Researcher: The site on this bacterial putative pre-16S rRNA nuclease is mostly helical, with greasy side chains lying among charged ones. How does a nanobody cover the former without burying the latter unpaired?

The target is: MRILGIDHGDKRVGLALSDPLGITAQPLATISAVEAMAKIKDVIIQYPEIALIVVGLPKNLRGEIGPQGEKVQQFMAELKTITDLKIISWDERFSTKAMERELIEAGLSREKRKSVIDKLAAAAILQNYLDSQRHAPKN

The starting nanobody, numbered sequentially along its chain, is: DVQLQASGGGSVQAGGSLRLSCVASQNVFTGILVGWYRQVPGSQRERVALILLGLILYAGSVEGRFTISRDNAKNSIYLQMNNLKPEDSAVYYCRAVAGGDYWGQGTQVTVSS

Predicted starting complex, target first:
């Protein structure tokens, strides 16, 4: 089975797809937010082995859902109208923060870091989810 | 628990080669960030080579001489170090970020003039 990862943003939505064994995540596409539902439906049709959708959920430092997280929750509600696939949220704070720190240390400009993060954020969220399923005994 | 075991260090003359290995007790090298760091006593630990979701990043001082690789079937990552210089002498640490942040115990590399 494959898992679809989604990083929702105001203007752009990032997509990532797992391998068939659910071990590694790879970036799939970056699409406009306006076209997101149509494009995601096309991806689900193109990859019928997708069995789960994981959506990154931003939380503040206290673990609370703020305005961006509320937008993600609305996005997830809309997504449920176009597919019967199981949709879960996943905390994105650890994966994207670690990635940006390493890009800063690598000396990439702010513009280049933003480009890399935009391309990789969905994959980072999905990979963090996949890793948590393999290293946790259960629950 | 996840344990990372680094090995392959040693003493070598300048211009020589070494290959470092890091074996994990669990499959953590499919994680978001895996790679190698190094530290000279009295200095901060510095990035040497990383795999960040398929993006490979090298420190400028080692680019072209070092190659990071990964073998997920063996729960291992490697660092091939060619054309070694005395300034490459350090303790080398492997790292994996996969649900947690894991570090190996280090392996000493010493390069003589």
């Amino acid at each position: 089975m494959r898992i679809l990862g989604i990083d929702h943003g105001d203007k752009r939505v990032g997509l990532a797809l797992s391998d068939p064994l659910g071990i590694t995540a790879q970036p799939l596409a970056t699409i406009s937010a306006v076209e997101a539902m149509a494009k995601i439906k096309d991806v689900i049709i193109q990859y019928p082995e997708i069995a789960l959708i994981v959506v990154g959920l931003p939380k503040n430092l206290r673990g609370e859902i703020g305005p961006q997280g509320e937008k993600v929750q609305q996005f997830m509600a809309e997504l449920k109208t176009i597919t019967d696939l199981k949709i879960i949220s996943w905390d994105e704070r650890f994966s994207t923060k670690a990635m940006e720190r390493e890009l800063i240390e690598a000396g990439l400009s702010r513009e280049k870091r933003k480009s890399v993060i935009d391309k990789l954020a969905a994959a980072a969220i999905l990979q963090n989810y996949l890793d948590s399923q393999r290293h946790a005994p259960k629950n | 628990d996840v344990q990372l075991q680094a090995s392959g260090g040693g003493s070598v003359q300048a211009g020589g080669s070494l290959r470092l290995s890091c074996v994990a007790s669990q499959n953590v090298f499919t994680g978001i960030l895996v790679g190698w760091y190094r530290q000279v006593p009295g200095s901060q630990r510095e990035r040497v080579a990383l795999i960040l979701l398929g993006l490979i990043l090298y420190a400028g001082s080692v680019e072209g001489r070092f190659t990071i690789s990964r073998d997920n079937a063996k729960n291992s990552i490697y660092l091939q170090m060619n054309n070694l210089k005395p300034e490459d002498s350090a303790v080398y640490y492997c790292r994996a970020v996969a649900g947690g942040d894991y570090w190996g115990q280090g392996t000493q590399v010493t390069v003589s003039s």

Modeller: Every structure and effect here is predicted, and none rests on binding measurements. Each step is compared with the reference, the best design so far.

Researcher: Take the binder's glycine 31 to phenylalanine, leucine 53 to tyrosine and leucine 55 to tryptophan. Gly31 grazes the target's Gln127 and Asp131, Leu53 rests on Ala123, Ala124 and Gln127, and Leu55 brushes Leu103 and Val116. How is binding affected?

Modeller: Negatively, in the prediction. No reliable pose emerges. Added bulk may crowd the interface, but no single mutation can be blamed.

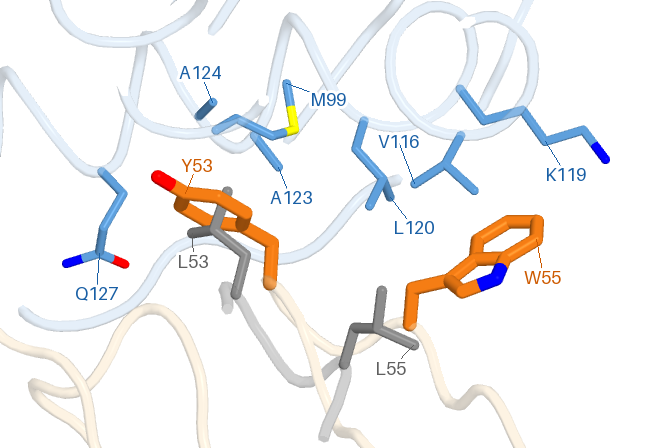
Leucine 53 to tyrosine and leucine 55 to tryptophan near target Val116 and Ala124, with old side chains gray, new ones orange and target residues blue. Only one of the repeated predictions is pictured each time, with dashes for its possible hydrogen bonds; the text counts only contacts that most of the models share.

Researcher: Do asparagine 27 to tryptophan, leucine 50 to asparagine and leucine 53 to arginine cost us anything? Asn27 skims the target's Ile23 and Arg134, and Leu50 lies against Glu102.

Modeller: Yes, predicted binding drops, and the placement is uncertain. Arginine may suit the target's alanine patch poorly, though the other mutations could be responsible.

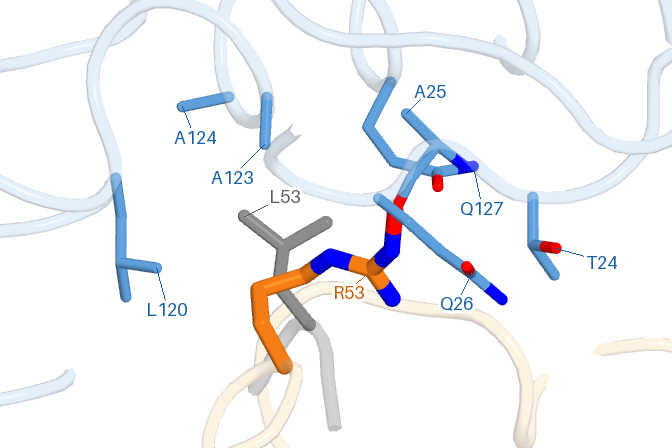
Leucine 53 to arginine, with target Ala123, Ala124 and Gln127.

Researcher: Is glycine 31 to leucine alone, beside the target's Gln127 and Asp131, tighter or looser?

Modeller: Looser, by prediction, with no convincing pose. The CDR1 loop may lack room for a large side chain here, or need a backbone shape that glycine allows.

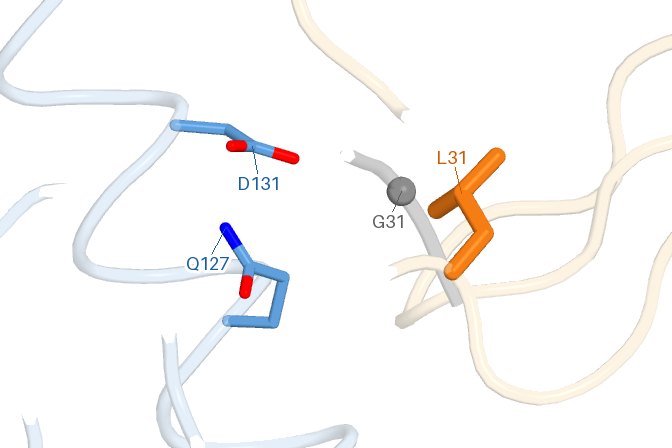
Glycine 31 to leucine, with target Gln127 and Asp131.

Researcher: Next come glycine 31 to lysine, leucine 52 to isoleucine and arginine 95 to glycine. Leu52 contacts the target's Met99 and Leu103, while Arg95 forms a salt bridge with Glu102, close to Arg101. What happens to binding?

Modeller: It is predicted to suffer, and no dependable complex forms. Replacing Gly31 and removing the bridging arginine are both plausible causes.

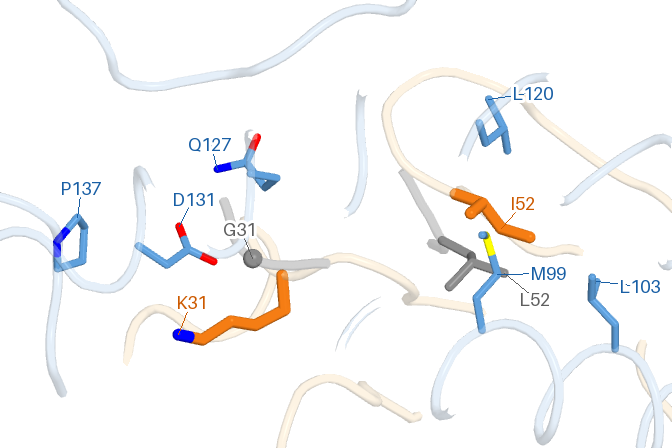
Leucine 52 to isoleucine and glycine 31 to lysine, with target Met99, Leu103, Gln127 and Asp131.

Researcher: Is there a cost to arginine 95 to aspartate alone? The arginine pairs with the target's Glu102 but also neighbours the like charge of Arg101.

Modeller: Yes, modelled binding falls, without a trustworthy pose. Pairing with Glu102 probably matters more than relieving repulsion, and aspartate would set acid against acid.

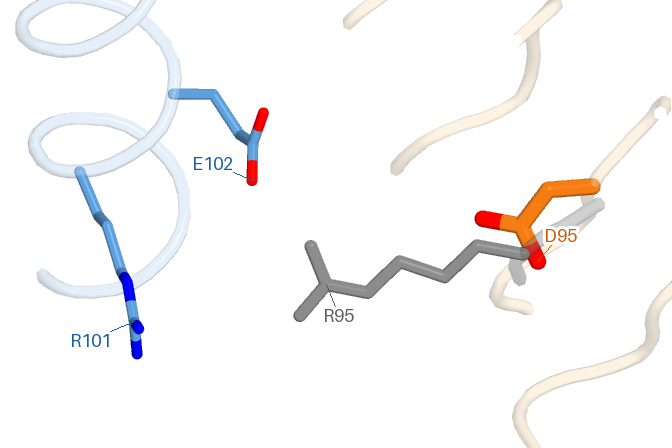
Arginine 95 to aspartate, with target Arg101 and Glu102.

Researcher: Gln26 only grazes the target's His135. Does glutamine 26 to leucine bind more tightly or loosely?

Modeller: Neither; predicted affinity roughly matches the reference, which stays. Leu26 finds no lasting contact, suggesting a peripheral position. Elsewhere, the binder's Arg47 gains a salt bridge to Glu105, with no evident benefit.

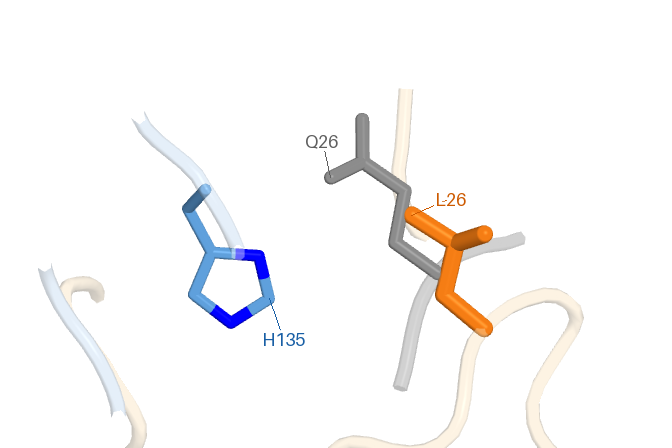
Glutamine 26 to leucine, with target His135.

Researcher: How does leucine 52 to glycine affect binding, given that leucine lies on the target's Met99 and Leu103?

Modeller: Negatively, as computed, and the pose becomes unreliable. Glycine probably leaves that hydrophobic patch uncovered and may loosen CDR2.

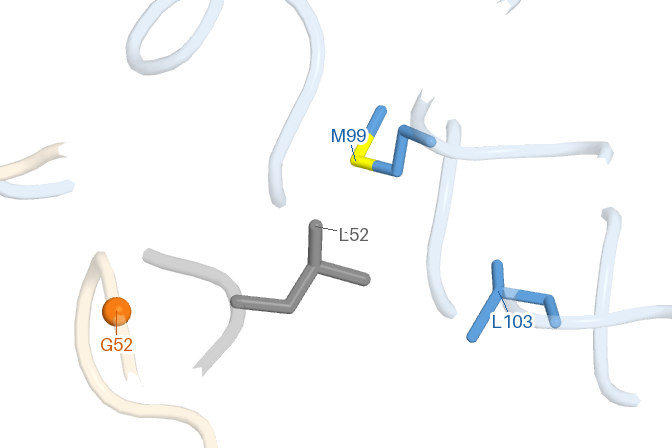
Leucine 52 to glycine, laid onto the earlier design's pose, with target Met99 and Leu103.

Researcher: Ile32 sits against the target's Ser95, Gln127 and Asn128. Does isoleucine 32 to phenylalanine cost us anything?

Modeller: No, it brings a large predicted gain and becomes the reference. Phe32 contacts Ser95, Ala98, Met99 and Ala124, and its backbone hydrogen-bonds to Asp131. The ring likely fills the space beside these mostly small or nonpolar residues better. The binder's Leu57 also reaches Ala106, although Tyr37 loses its hydrogen bond to Glu102 and Val97 leaves Phe94.

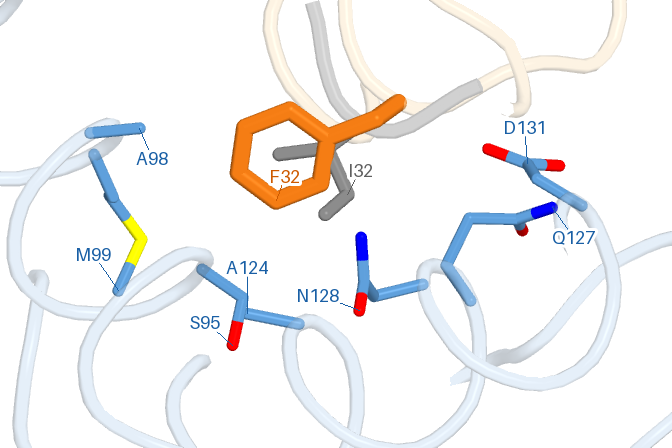
Isoleucine 32 to phenylalanine, with target Ser95, Ala98, Met99, Ala124 and Asp131.

Researcher: Thr30 touches the target's Ile23 and Thr24, and hydrogen-bonds to Arg134 and, through its backbone, Gln127. Is threonine 30 to asparagine tighter or looser?

Modeller: Neither; it is predicted to bind about as well, so the reference stands. Asn30 keeps Ile23 and the Arg134 bond but releases Thr24 and Gln127, so those contacts seem dispensable.

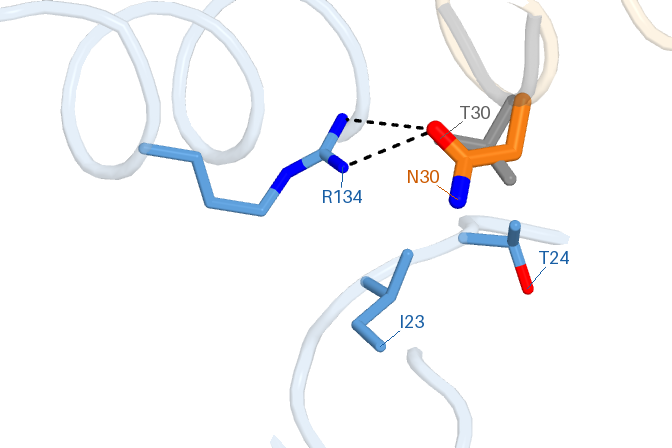
Threonine 30 to asparagine, with target Ile23, Thr24 and Arg134.

Researcher: Leu50 now makes only glancing contact with the target's Glu102. How is binding affected by leucine 50 to lysine?

Modeller: It isn't, really, in the prediction, and the mutation is not kept. Lys50 forms salt bridges with Glu102 and Glu105, while the binder's Asn27 gains a backbone bond to Arg134 and Leu52 slips off Met99. The lost packing and the cost of stripping water from charges may cancel the gains.

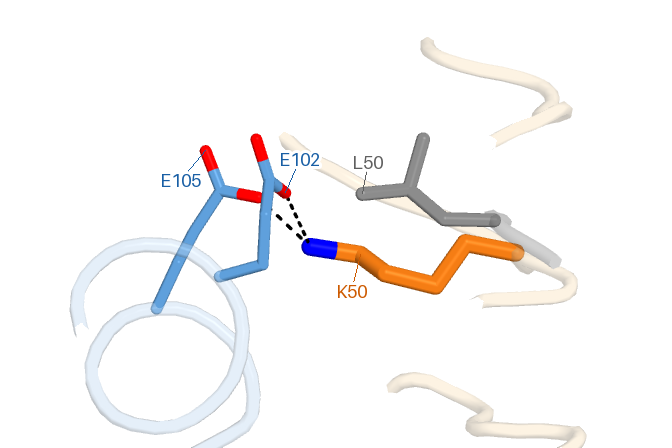
Leucine 50 to lysine, with target Glu102 and Glu105.

Researcher: Gly99 in CDR3 brushes the target's Asp131, His135 and Pro137. Do we lose anything with glycine 99 to alanine?

Modeller: Yes, predicted binding weakens. The new methyl meets His135, and the binder's Tyr37 regains Glu102. But Phe32, while picking up Phe94 and Gln127, loses its backbone bond to Asp131, and Leu57 leaves Ala106. Even this small addition may unseat the binder.

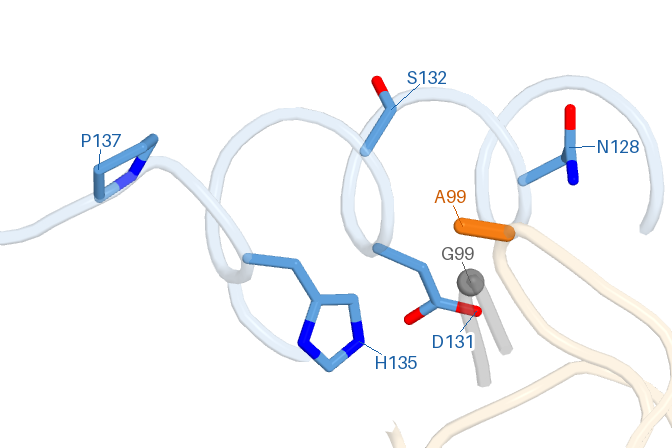
Glycine 99 to alanine, with target Asp131, His135 and Pro137.

Researcher: Leu57 lies on the target's Leu103 and Ala106. Is leucine 57 to arginine tighter or looser than the reference?

Modeller: Much looser, the prediction says. Arg57 holds no stable contact. A charged side chain presumably prefers water to this nonpolar patch, and leucine's packing is forfeited.

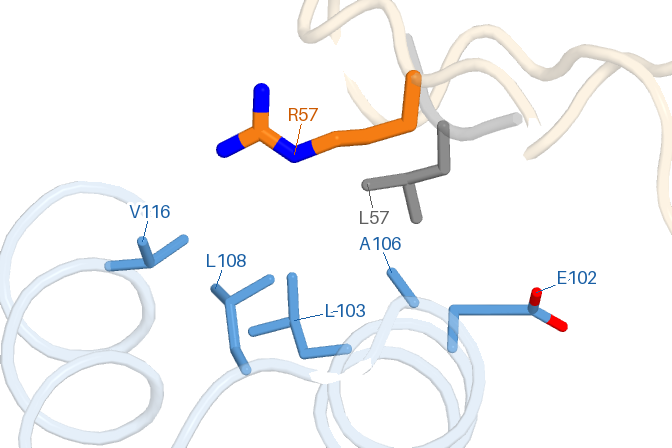
Leucine 57 to arginine, with target Leu103 and Ala106.

Researcher: The binder's Ala98 rests against the target's Asp131. What does alanine 98 to glutamine do to binding?

Modeller: It lowers predicted binding. Gln98 keeps Asp131 and hydrogen-bonds to Arg134 and, through a backbone interaction, His135, while the binder's Leu55 gains Val116 and Leu120. However, Asn27 and Val28 lose His135, and Thr30 loses its bond to Gln127. The longer side chain appears to win its contacts at CDR1's expense.

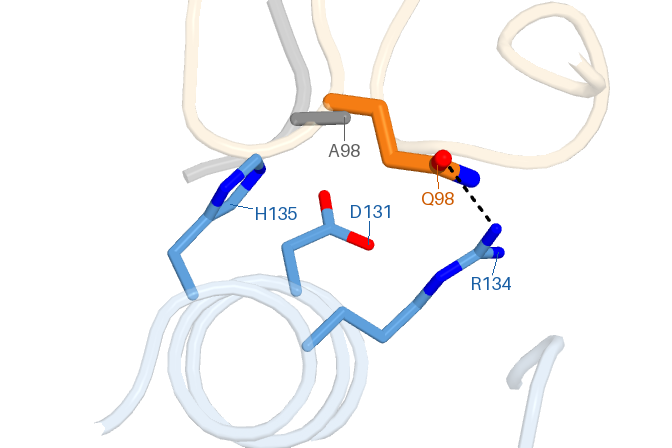
Alanine 98 to glutamine, with target Asp131, Arg134 and His135.

Researcher: Consider threonine 30 to proline, valine 34 to alanine and leucine 50 to lysine. Thr30 engages the target's Ile23, Thr24, Gln127 and Arg134, Val34 has no persistent contact, and Leu50 skims Glu102. Is there a cost?

Modeller: No, predicted binding improves, and this becomes the reference. Pro30 keeps only Ile23, and Ala34 stays off the target. Lys50 bridges Glu102 and Glu105 and bonds to the Glu102 backbone. The binder's Asn27 gains a backbone bond to Arg134, while Phe32 loses Ser95 and Ala124, and Leu52 loses Met99. These contacts don't clearly explain the gain. Proline might stiffen CDR1, but lysine alone is neutral and neither other mutation is isolated.

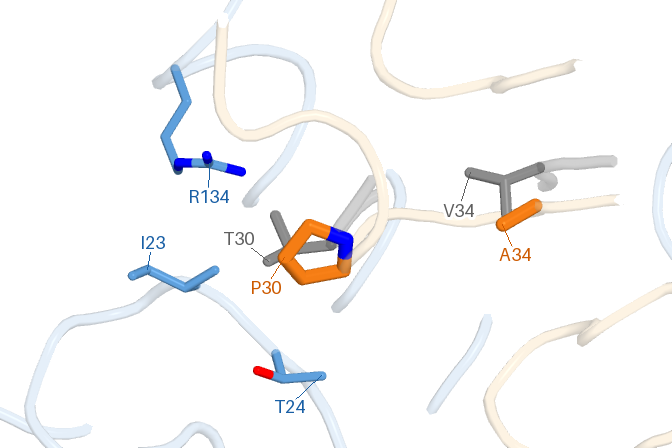
Threonine 30 to proline and valine 34 to alanine, with target Ile23, Thr24 and Arg134.

Researcher: Asn27 now has that bond to the target's Arg134, Val28 touches His135, and Leu53 covers Ala124 and Gln127. Do asparagine 27 to tryptophan, valine 28 to tyrosine and leucine 53 to tyrosine make it tighter or looser?

Modeller: Far looser, as modelled. The pose shifts: Trp27 just grazes His135, Tyr28 moves onto Arg134, and Tyr53 adds Met99 and Ala123. Despite new contacts elsewhere, the binder's Pro30 leaves Ile23, Phe32 loses its Asp131 bond and Leu57 leaves Ala106. The combined bulk probably displaces the binder.

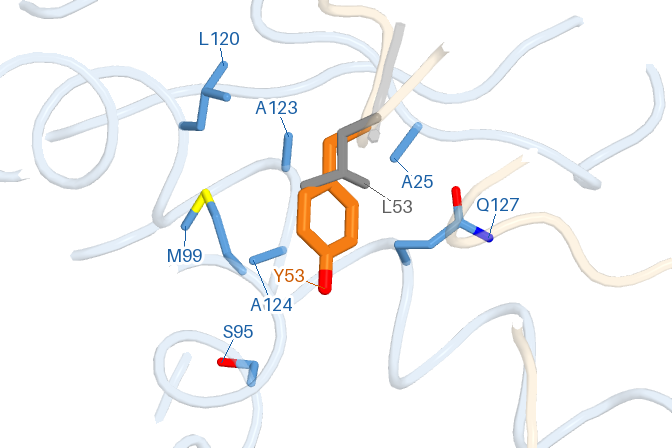
Leucine 53 to tyrosine, with target Met99, Ala123, Ala124 and Gln127.

Researcher: Which design is best overall?

Modeller: The one carrying Pro30, Phe32, Ala34 and Lys50. It is predicted to bind far better than the start, with moderate confidence in its interface.

Its sequence is: DVQLQASGGGSVQAGGSLRLSCVASQNVFPGFLAGWYRQVPGSQRERVAKILLGLILYAGSVEGRFTISRDNAKNSIYLQMNNLKPEDSAVYYCRAVAGGDYWGQGTQVTVSS

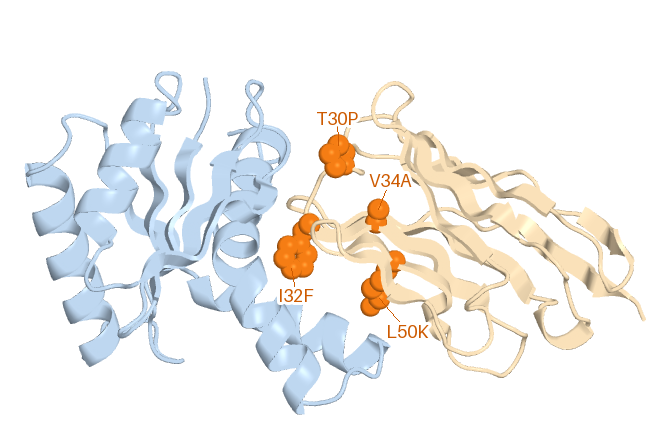
The whole final complex, target pale blue and binder pale orange, with side chains that differ from the start as orange spheres.

Researcher: So what does this target want from a binder?

Modeller: The predictions favor phenylalanine at binder position 32, against the target's Ala98 and Met99, with its backbone bonded to Asp131. They favor leucines at 52 and 57 over Leu103 and Ala106, and arginine at 95 paired with Glu102. Lysine at 50 suits the glutamates but brings no gain alone, and positions 26 and 30 tolerate change.

They favor keeping positions 31, 98 and 99 small, and avoiding an acid at 95 or arginine at 57. Large replacements at 27, 28, 53 and 55 also fare poorly, though only combinations speak to that. Throughout, new contacts look worthwhile only if the Phe32 backbone bond, the Leu57 packing and CDR1's hold on the target survive.